# Side-chain replacements in a minibinder designed against MnaT

The target was the bacterial L-amino acid N-acyltransferase MnaT.

Target sequence: MSIRFARKADCAAIAEIYNHAVLYTAAIWNDQTVDADNRIAWFEARTLAGYPVLVSEENGVVTGYASFGDWRSFDGFRHTVEHSVYVHPDHQGKGLGRKLLSRLIDEARDCGKHVMVAGIESQNQASLHLHQSLGFVVTAQMPQVGTKFGRWLDLTFMQLQLDERTEPDAIG

Starting binder sequence: DDDDDDDDDDDEDKIEKFFMDIAIELLYVFFEIKQENKNVNSKLVKDFHEVFRKLRRAIKKGGSVEVLIKILEKLIKILEKMAQ

Folding the sequences together gives this model.
């Protein structure tokens, strides 16, 4: 098993993992599946922002992926990213989520980011525990802001401070 | 003094796309070098990101071709140092 930067050719496997989360989990609050071309466009947009996409791979098979993007669109948020991490359903329970997220944190630091935000469905105790173990802290709870599978979903925000800058544009 | 927006907008879009296509290829190379050279100097990595942000901004603002090429040359120089 290895973690590496994604290539365009990985986007079909990324689409498969994304679509499973859409169809069968509360991780993505949308019901629209995507094709490989959709994920290629997404991958290219992340890359043009200067942001990596990571994949985990075992024996030539993509087993998971992780990425971050701008948390919000206004320029004042430029030092803050929001991330997502997904593990292929057949490869869960092997610590891949932790390995992907740990490497993604290092990559966000390399990009010069100050804060990483995670938006987590509040009943997902495994994800909450994982993020806490990596130093994320709960900073907001927003009840019933989403819906899926005929039920209301609560959103928990957690965040990790990525550096100790006292001023946003200080030169090191 | 010809102020034909259709022609000017089409040319600027083509120039923007051309430089954005080059920019994405430079990022693919950057990530590939970073993947293969695990001891790459972290200062070079941060410098690349900073200069790349300047390139993105300059492309979007319609910077002159000469300015865009100078920024690209700087990015290529950083990549060369990272590959050593």
């Amino acid at each position: 098993m290895s973690i590496r930067f994604a290539r365009k050719a990985d986007c079909a496997a990324i689409a498969e993992i994304y679509n499973h989360a859409v169809l069968y989990t509360a991780a993505i609050w949308n019901d629209q599946t995507v094709d490989a071309d959709n994920r290629i466009a997404w991958f290219e947009a992340r890359t043009l922002a200067g942001y990596p996409v990571l994949v985990s791979e075992e024996n030539g098979v993509v087993t998971g992926y992780a990425s971050f993007g701008d948390w919000r669109s206004f320029d004042g948020f430029r030092h803050t990213v929001e991330h997502s991490v997904y593990v292929h359903p057949d490869h869960q329970g092997k610590g891949l989520g932790r390995k992907l997220l740990s490497r993604l944190i290092d990559e966000a630091r390399d990009c010069g980011k100050h804060v990483m935000v995670a938006g987590i469905e509040s009943q997902n105790q495994a994800s909450l525990h994982l993020h806490q173990s990596l130093g994320f802290v709960v900073t907001a709870q927003m009840p019933q802001v989403g819906t899926k599978f005929g039920r209301w979903l609560d959103l928990t925000f957690m965040q990790l401070q990525l550096d100790e800058r006292t001023e946003p544009d200080a030169i090191g | 003094d010809d102020d034909d927006d259709d022609d000017d907008d089409d040319d600027e879009d083509k120039i923007e796309k051309f430089f954005m296509d080059i920019a994405i290829e430079l990022l693919y190379v950057f990530f590939e070098i970073k993947q293969e050279n695990k001891n790459v100097n972290s200062k070079l990595v941060k410098d690349f990101h900073e200069v790349f942000r300047k390139l993105r901004r300059a492309i979007k603002k319609g910077g002159s071709v000469e300015v865009l090429i100078k920024i690209l040359e700087k990015l290529i120089k950083i990549l060369e140092k990272m590959a050593q």

Every structure and binding outcome described here was predicted by computation, and none was measured.

## The surface around target Phe5 and Cys111

The first variant changed binder Phe31 to Leu and His49 to Tyr, and it scored below the starting design, which remained the running best. Phe31, on the first helix, had rested against target Phe5, Tyr51 and Pro52, whereas leucine reached only Phe5. On the second helix, Tyr49 kept the histidine's contact with target Cys111 and added Asp110. The smaller footprint at position 31 may have been costly, although the two replacements could not be separated.

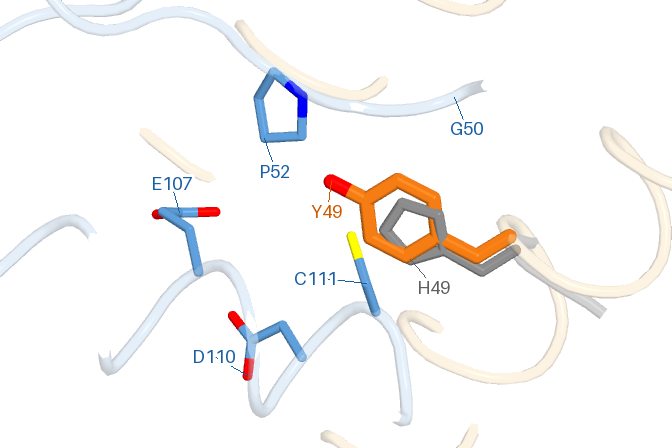
His49 to Tyr, with the old side chain in gray, the new one in orange and target residues, including Asp110 and Cys111, in blue. Only one of the repeated predictions is pictured each time, with dashes for its possible hydrogen bonds; only those that persist from model to model count as bonds in the text.

Combining binder His49 to Tyr with Arg56 to Trp gave a variant that scored far below the running best. Arg56 had hydrogen bonded to the backbone of target Leu48 and lain against Ala49; tryptophan merely rested on Leu48. Tyr49 again touched Asp110 and Cys111, but binder Gln35 lost its hydrogen bond to the backbone of target Phe5, suggesting a disturbance well beyond the replaced residues.

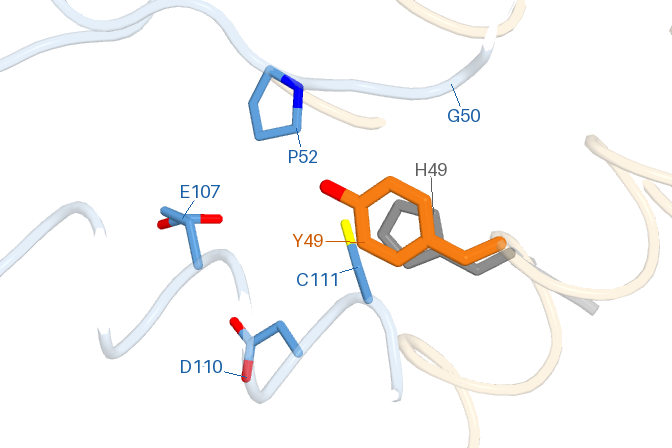
His49 to Tyr beside target Gly50, Pro52, Glu107, Asp110 and Cys111.

With Ala23 to Ile and Lys34 to Leu in its first helix, the binder scored far below the running best. No reliable bound arrangement emerged. Ala23 had only grazed target Leu48, while Lys34 had lain against Phe5 and formed salt bridges with Glu107 and Asp110. Leucine cannot pair with those carboxylates, which offered a likely explanation, though the added bulk at position 23 may also have mattered.

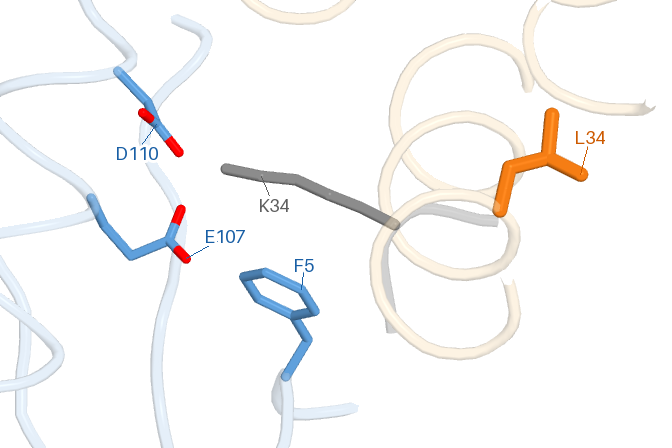
Lys34 to Leu near target Phe5, Glu107 and Asp110, with the variant superimposed on the earlier design's pose.

Binder Lys34 to Glu, together with Phe52 to Trp, scored below the running best. The binder adopted a different pose, in which Glu34 touched target Arg7 and the lysine's salt bridges were gone. Trp52 kept the phenylalanine's contact with target Leu48 but not with Gly50. Repulsion between the new carboxylate and the acidic Glu107 and Asp110 could have encouraged the move.

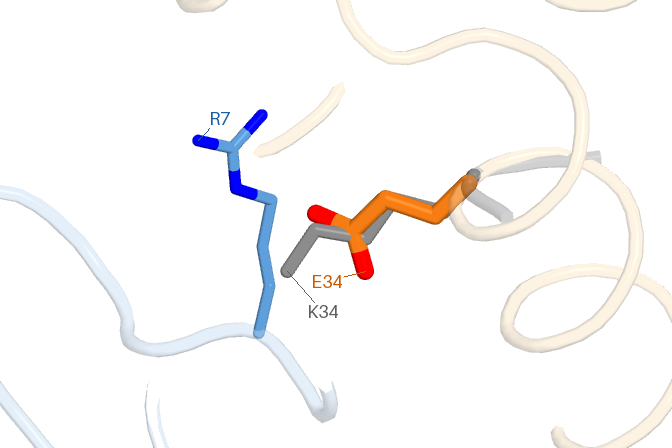
Lys34 to Glu near target Arg7, with the old binder superimposed on the new pose.

## The target helix bearing Thr47 and Leu48

A single replacement, binder Ile24 to Asn, scored far below the running best. Isoleucine had fitted against target Glu44, Thr47 and Leu48 from the first helix, and asparagine only brushed them. Binder Arg56 also lost its hydrogen bond to the Leu48 backbone. The site appeared to need a nonpolar side chain that could cover the leucine and the threonine's methyl group.

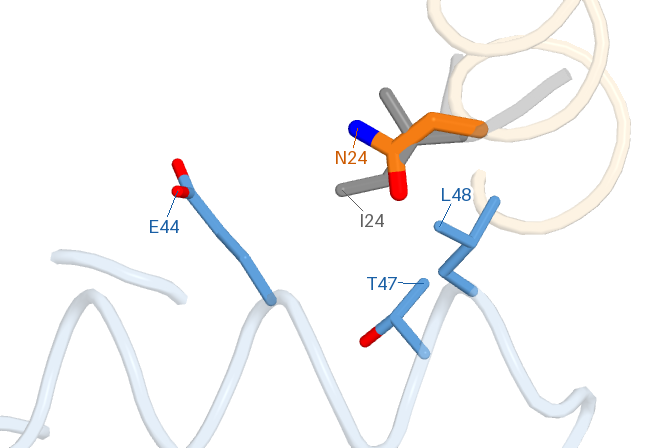
Ile24 to Asn beside target Glu44, Thr47 and Leu48.

One helical turn along, changing binder Leu27 to Phe produced a score below that of the running best. The ring touched target Thr47 and Gly50, just as leucine had. However, binder Phe31 lost target Tyr51, and binder Gln35 lost its backbone hydrogen bond to Phe5. The larger residue may have displaced this stretch of helix without finding new partners.

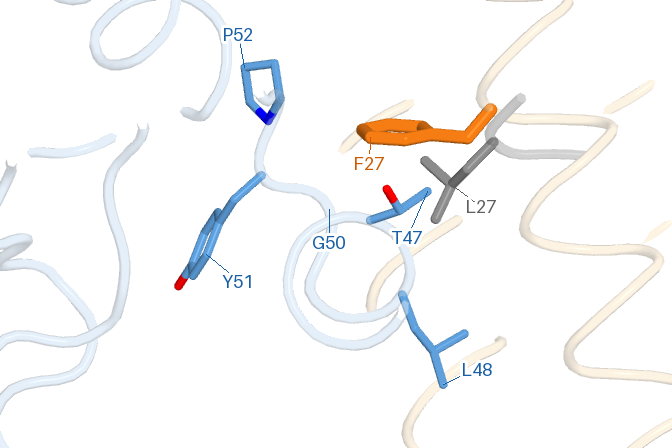
Leu27 to Phe beside target Thr47, Leu48, Gly50, Tyr51 and Pro52.

## The binder's second helix

The variant carrying binder His49 to Gly scored far below the running best. Histidine had leaned on target Cys111, but glycine made no lasting contact, and binder Phe52 came away from target Gly50. Glycine also tends to destabilize helices, so both lost packing and a looser second helix were plausible causes.

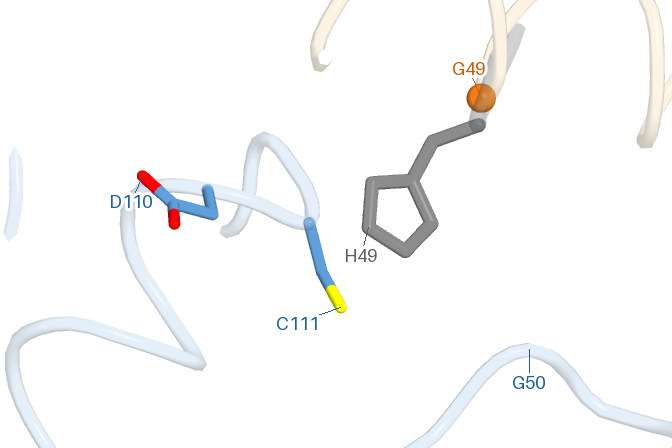
His49 to Gly near target Gly50, Asp110 and Cys111.

When binder Lys46 was changed to Asp, the design scored below the running best. The lysine had donated a hydrogen bond to the backbone of target Arg109. Aspartate could not do so and made only glancing contact with Asp110, where its negative charge was probably unwelcome.

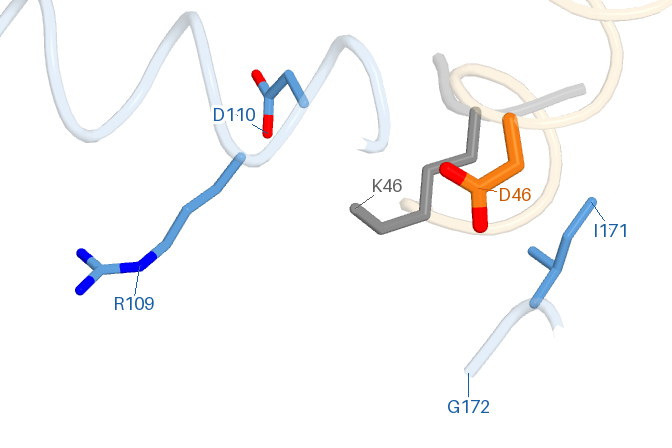
Lys46 to Asp near target Arg109 and Asp110.

Two replacements in the binder, His49 to Met and Phe52 to Met, together scored below the running best. Met49 touched target Gly50 instead of Cys111, and Met52 had no persistent partner where phenylalanine had covered Leu48 and Gly50. Binder Leu27 and Phe31 also lost contact with target Gly50 and Tyr51, respectively. The flexible chains seemed to seat less well than the pair of rings.

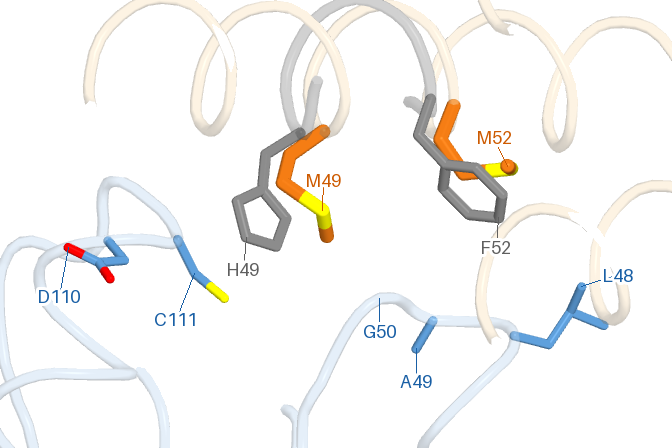
His49 to Met and Phe52 to Met near target Leu48, Ala49, Gly50, Asp110 and Cys111.

## Target Leu48 and the acidic pair

Binder Ile24 to Tyr, paired with His49 to Tyr, scored below the running best. Tyr24 retained target Glu44 and Thr47 but missed Leu48, and binder Tyr28 and Phe31 lost target Thr47 and Tyr51, respectively. Tyr49 once more touched Asp110 and Cys111. All three variants containing it had fallen behind, but each carried another replacement, leaving its own effect unresolved.

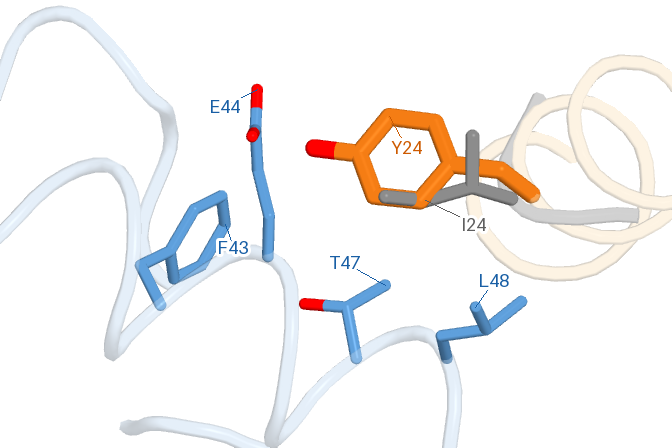
Ile24 to Tyr beside target Phe43, Glu44, Thr47 and Leu48.

On its own, binder Lys34 to Tyr scored far below the running best. The prediction could not place this binder with confidence. A ring might in principle have suited target Phe5, but it offered no positive charge to Glu107 and Asp110. Leucine and glutamate had lacked that charge too, and this isolated replacement strengthened the inference that the salt bridges helped locate the binder.

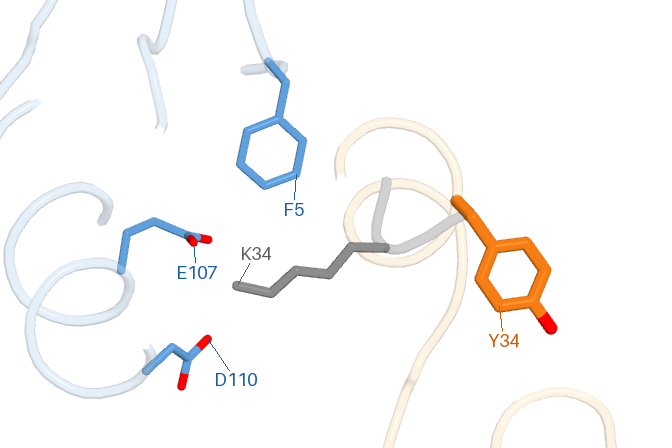
Lys34 to Tyr near target Phe5, Glu107 and Asp110, with the variant superimposed on the earlier design's pose.

Changing binder Phe52 to His left the score about level with the running best, and the replacement was not kept. Histidine only skimmed target Leu48 and no longer touched Gly50. Meanwhile, binder Lys46 met target Asp110, Arg56 hydrogen bonded to the Ala49 backbone, and Arg57 formed a salt bridge with Asp75. These gains may have offset the lost packing.

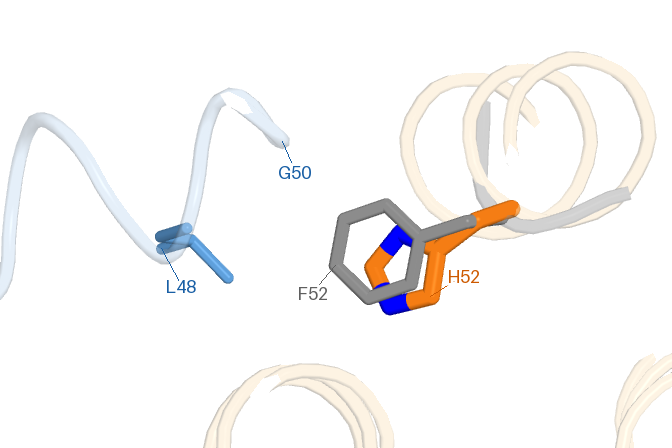
Phe52 to His beside target Leu48 and Gly50.

Binder Leu27 to Ser scored above the running best and was carried forward. Serine gave up leucine's contact with target Gly50, but it stayed against Thr47 and added a hydrogen bond to that residue's backbone. Binder Phe31 now reached Gly50, while binder Arg57 came near the like-charged target Arg78. Taken with the phenylalanine result, this suggested that position 27 was better served by a small hydrogen-bond donor than by bulk.

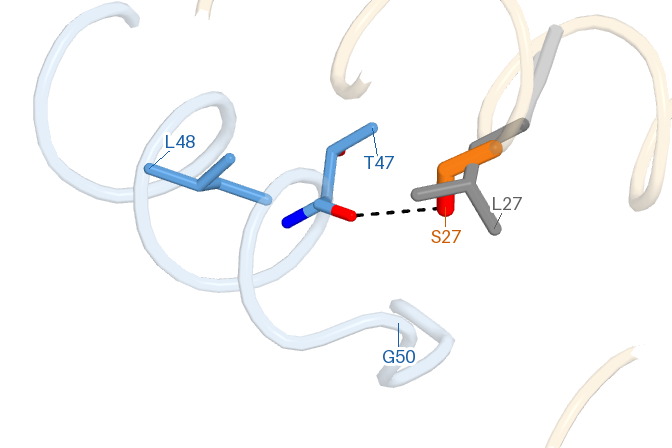
Leu27 to Ser beside target Thr47, Leu48 and Gly50.

## The strand at target Phe5 and the loop after Leu48

On the Ser27 background, binder Phe31 to Asn scored below the running best. The ring had spanned target Phe5, Gly50, Tyr51 and Pro52, of which asparagine kept only Phe5. Binder Ser27 also lost both its hydrogen bond and its packing with target Thr47. Like leucine earlier, asparagine seemed unable to bridge the strand and the loop.

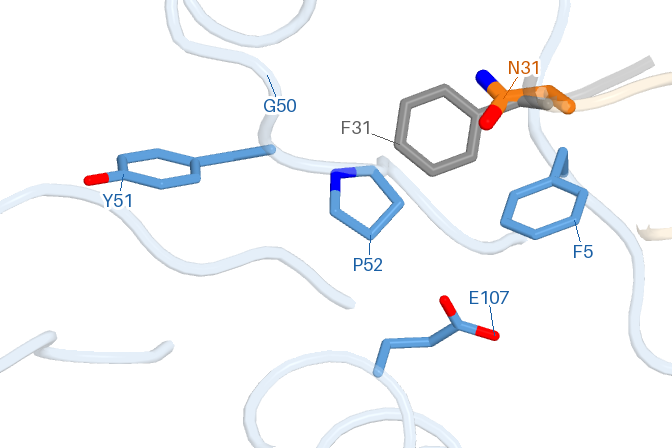
Phe31 to Asn among target Phe5, Gly50, Tyr51, Pro52 and Glu107.

The replacement of binder Arg56 by Met scored neither clearly above nor below the running best, so arginine stayed. In that design, Arg56 touched target Ala49 without its earlier hydrogen bond. Methionine rested on Leu48 instead, and binder Ile24 picked up target Glu44. One modest contact had apparently been traded for another, with no evident need for a charge.

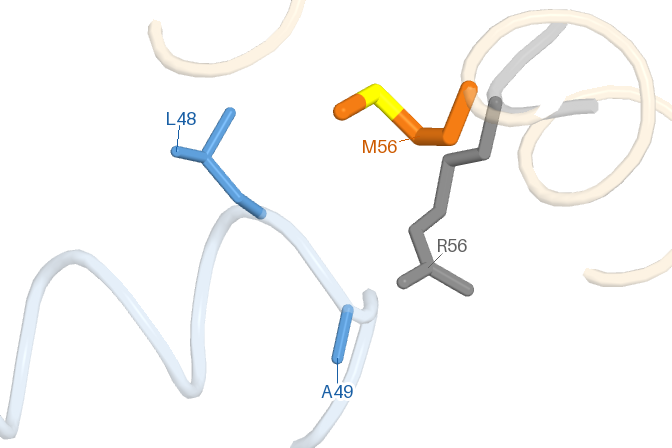
Arg56 to Met beside target Leu48 and Ala49.

A binder with Gln35 to Met and Phe52 to Thr scored far below the running best. Gln35 had touched target Arg4 and Phe5 and hydrogen bonded to the Phe5 backbone; methionine kept only the packing on Phe5. Thr52 made just marginal contact with target Leu48, Ala49 and Gly50. New contacts elsewhere, including a salt bridge from binder Arg53 to target Asp70, did not compensate. Either replacement could have been responsible.

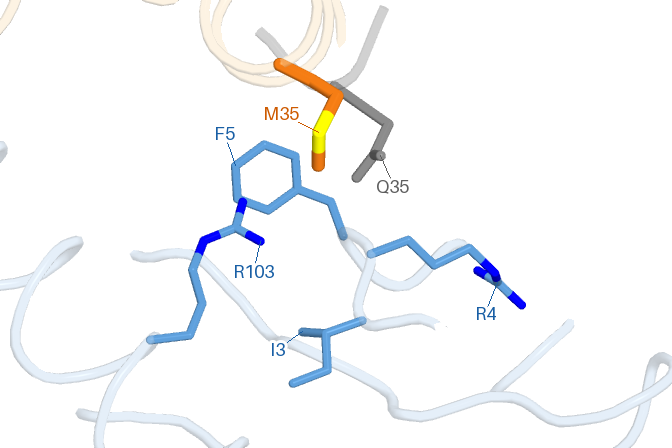
Gln35 to Met near target Ile3, Arg4, Phe5 and Arg103.

Binder Met20 to Lys and Gln35 to Asn jointly scored above the running best, and both were kept. Lys20 lay against target Leu48 as methionine had, presumably through its aliphatic stem. The shorter Asn35 let go of target Arg4 but preserved the packing and backbone hydrogen bond at Phe5. Binder Glu32 gained contact with target Arg7, and binder His49 with Asp110. A closer fit may have helped, but neither replacement could be credited alone.

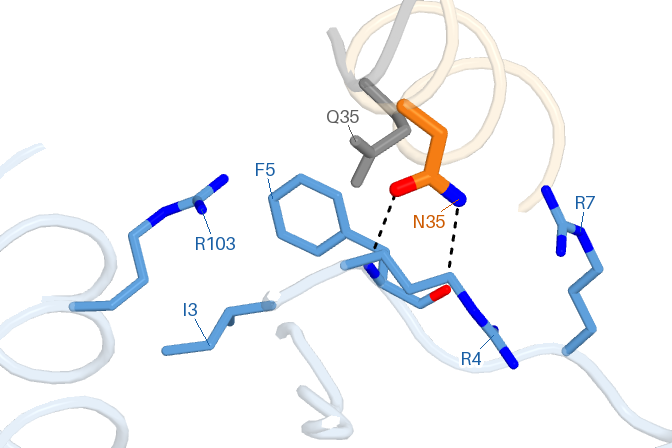
Gln35 to Asn near target Ile3, Arg4, Phe5, Arg7 and Arg103.

## What MnaT asks of a binder

The best design overall carried Met20 to Lys, Leu27 to Ser and Gln35 to Asn. It scored far above the starting design, and its interface was predicted with confidence.

Final binder sequence: DDDDDDDDDDDEDKIEKFFKDIAIELSYVFFEIKNENKNVNSKLVKDFHEVFRKLRRAIKKGGSVEVLIKILEKLIKILEKMAQ

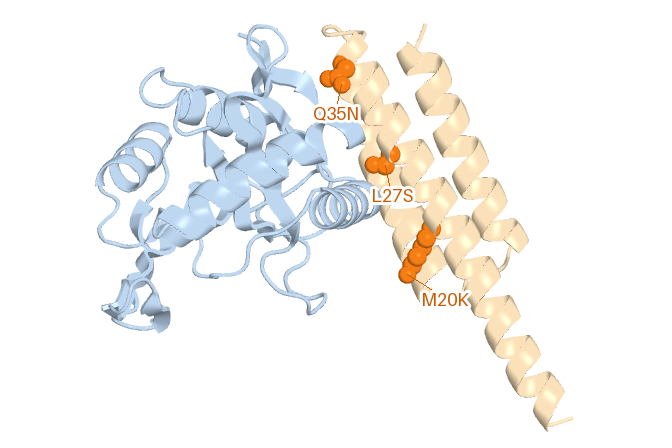
The final complex, with the target in pale blue, the binder in pale orange and side chains that differ from the start as orange spheres.

On the binder's first helix, the predictions favored a compact hydrophobic residue at position 24 against target Thr47 and Leu48, and a small donor at 27 for the Thr47 backbone. They favored an aromatic ring at 31 spanning target Phe5 and the loop from Gly50 to Pro52, and lysine at 34 for Glu107 and Asp110. Both retained residues at 35 were amides that bonded to the Phe5 backbone. Binder Glu32 formed a salt bridge with target Arg7 in the final model, though it was never varied.

On the second helix, the predictions favored histidine at 49 against target Cys111 and lysine over aspartate at 46. Positions 52 and 56 were more forgiving, accepting histidine and methionine, respectively. The changes to avoid, on this computed evidence, were removing the charge at 34, placing asparagine at 24 or 31, adding bulk at 27, using glycine at 49 and bringing acidic side chains toward target Asp110.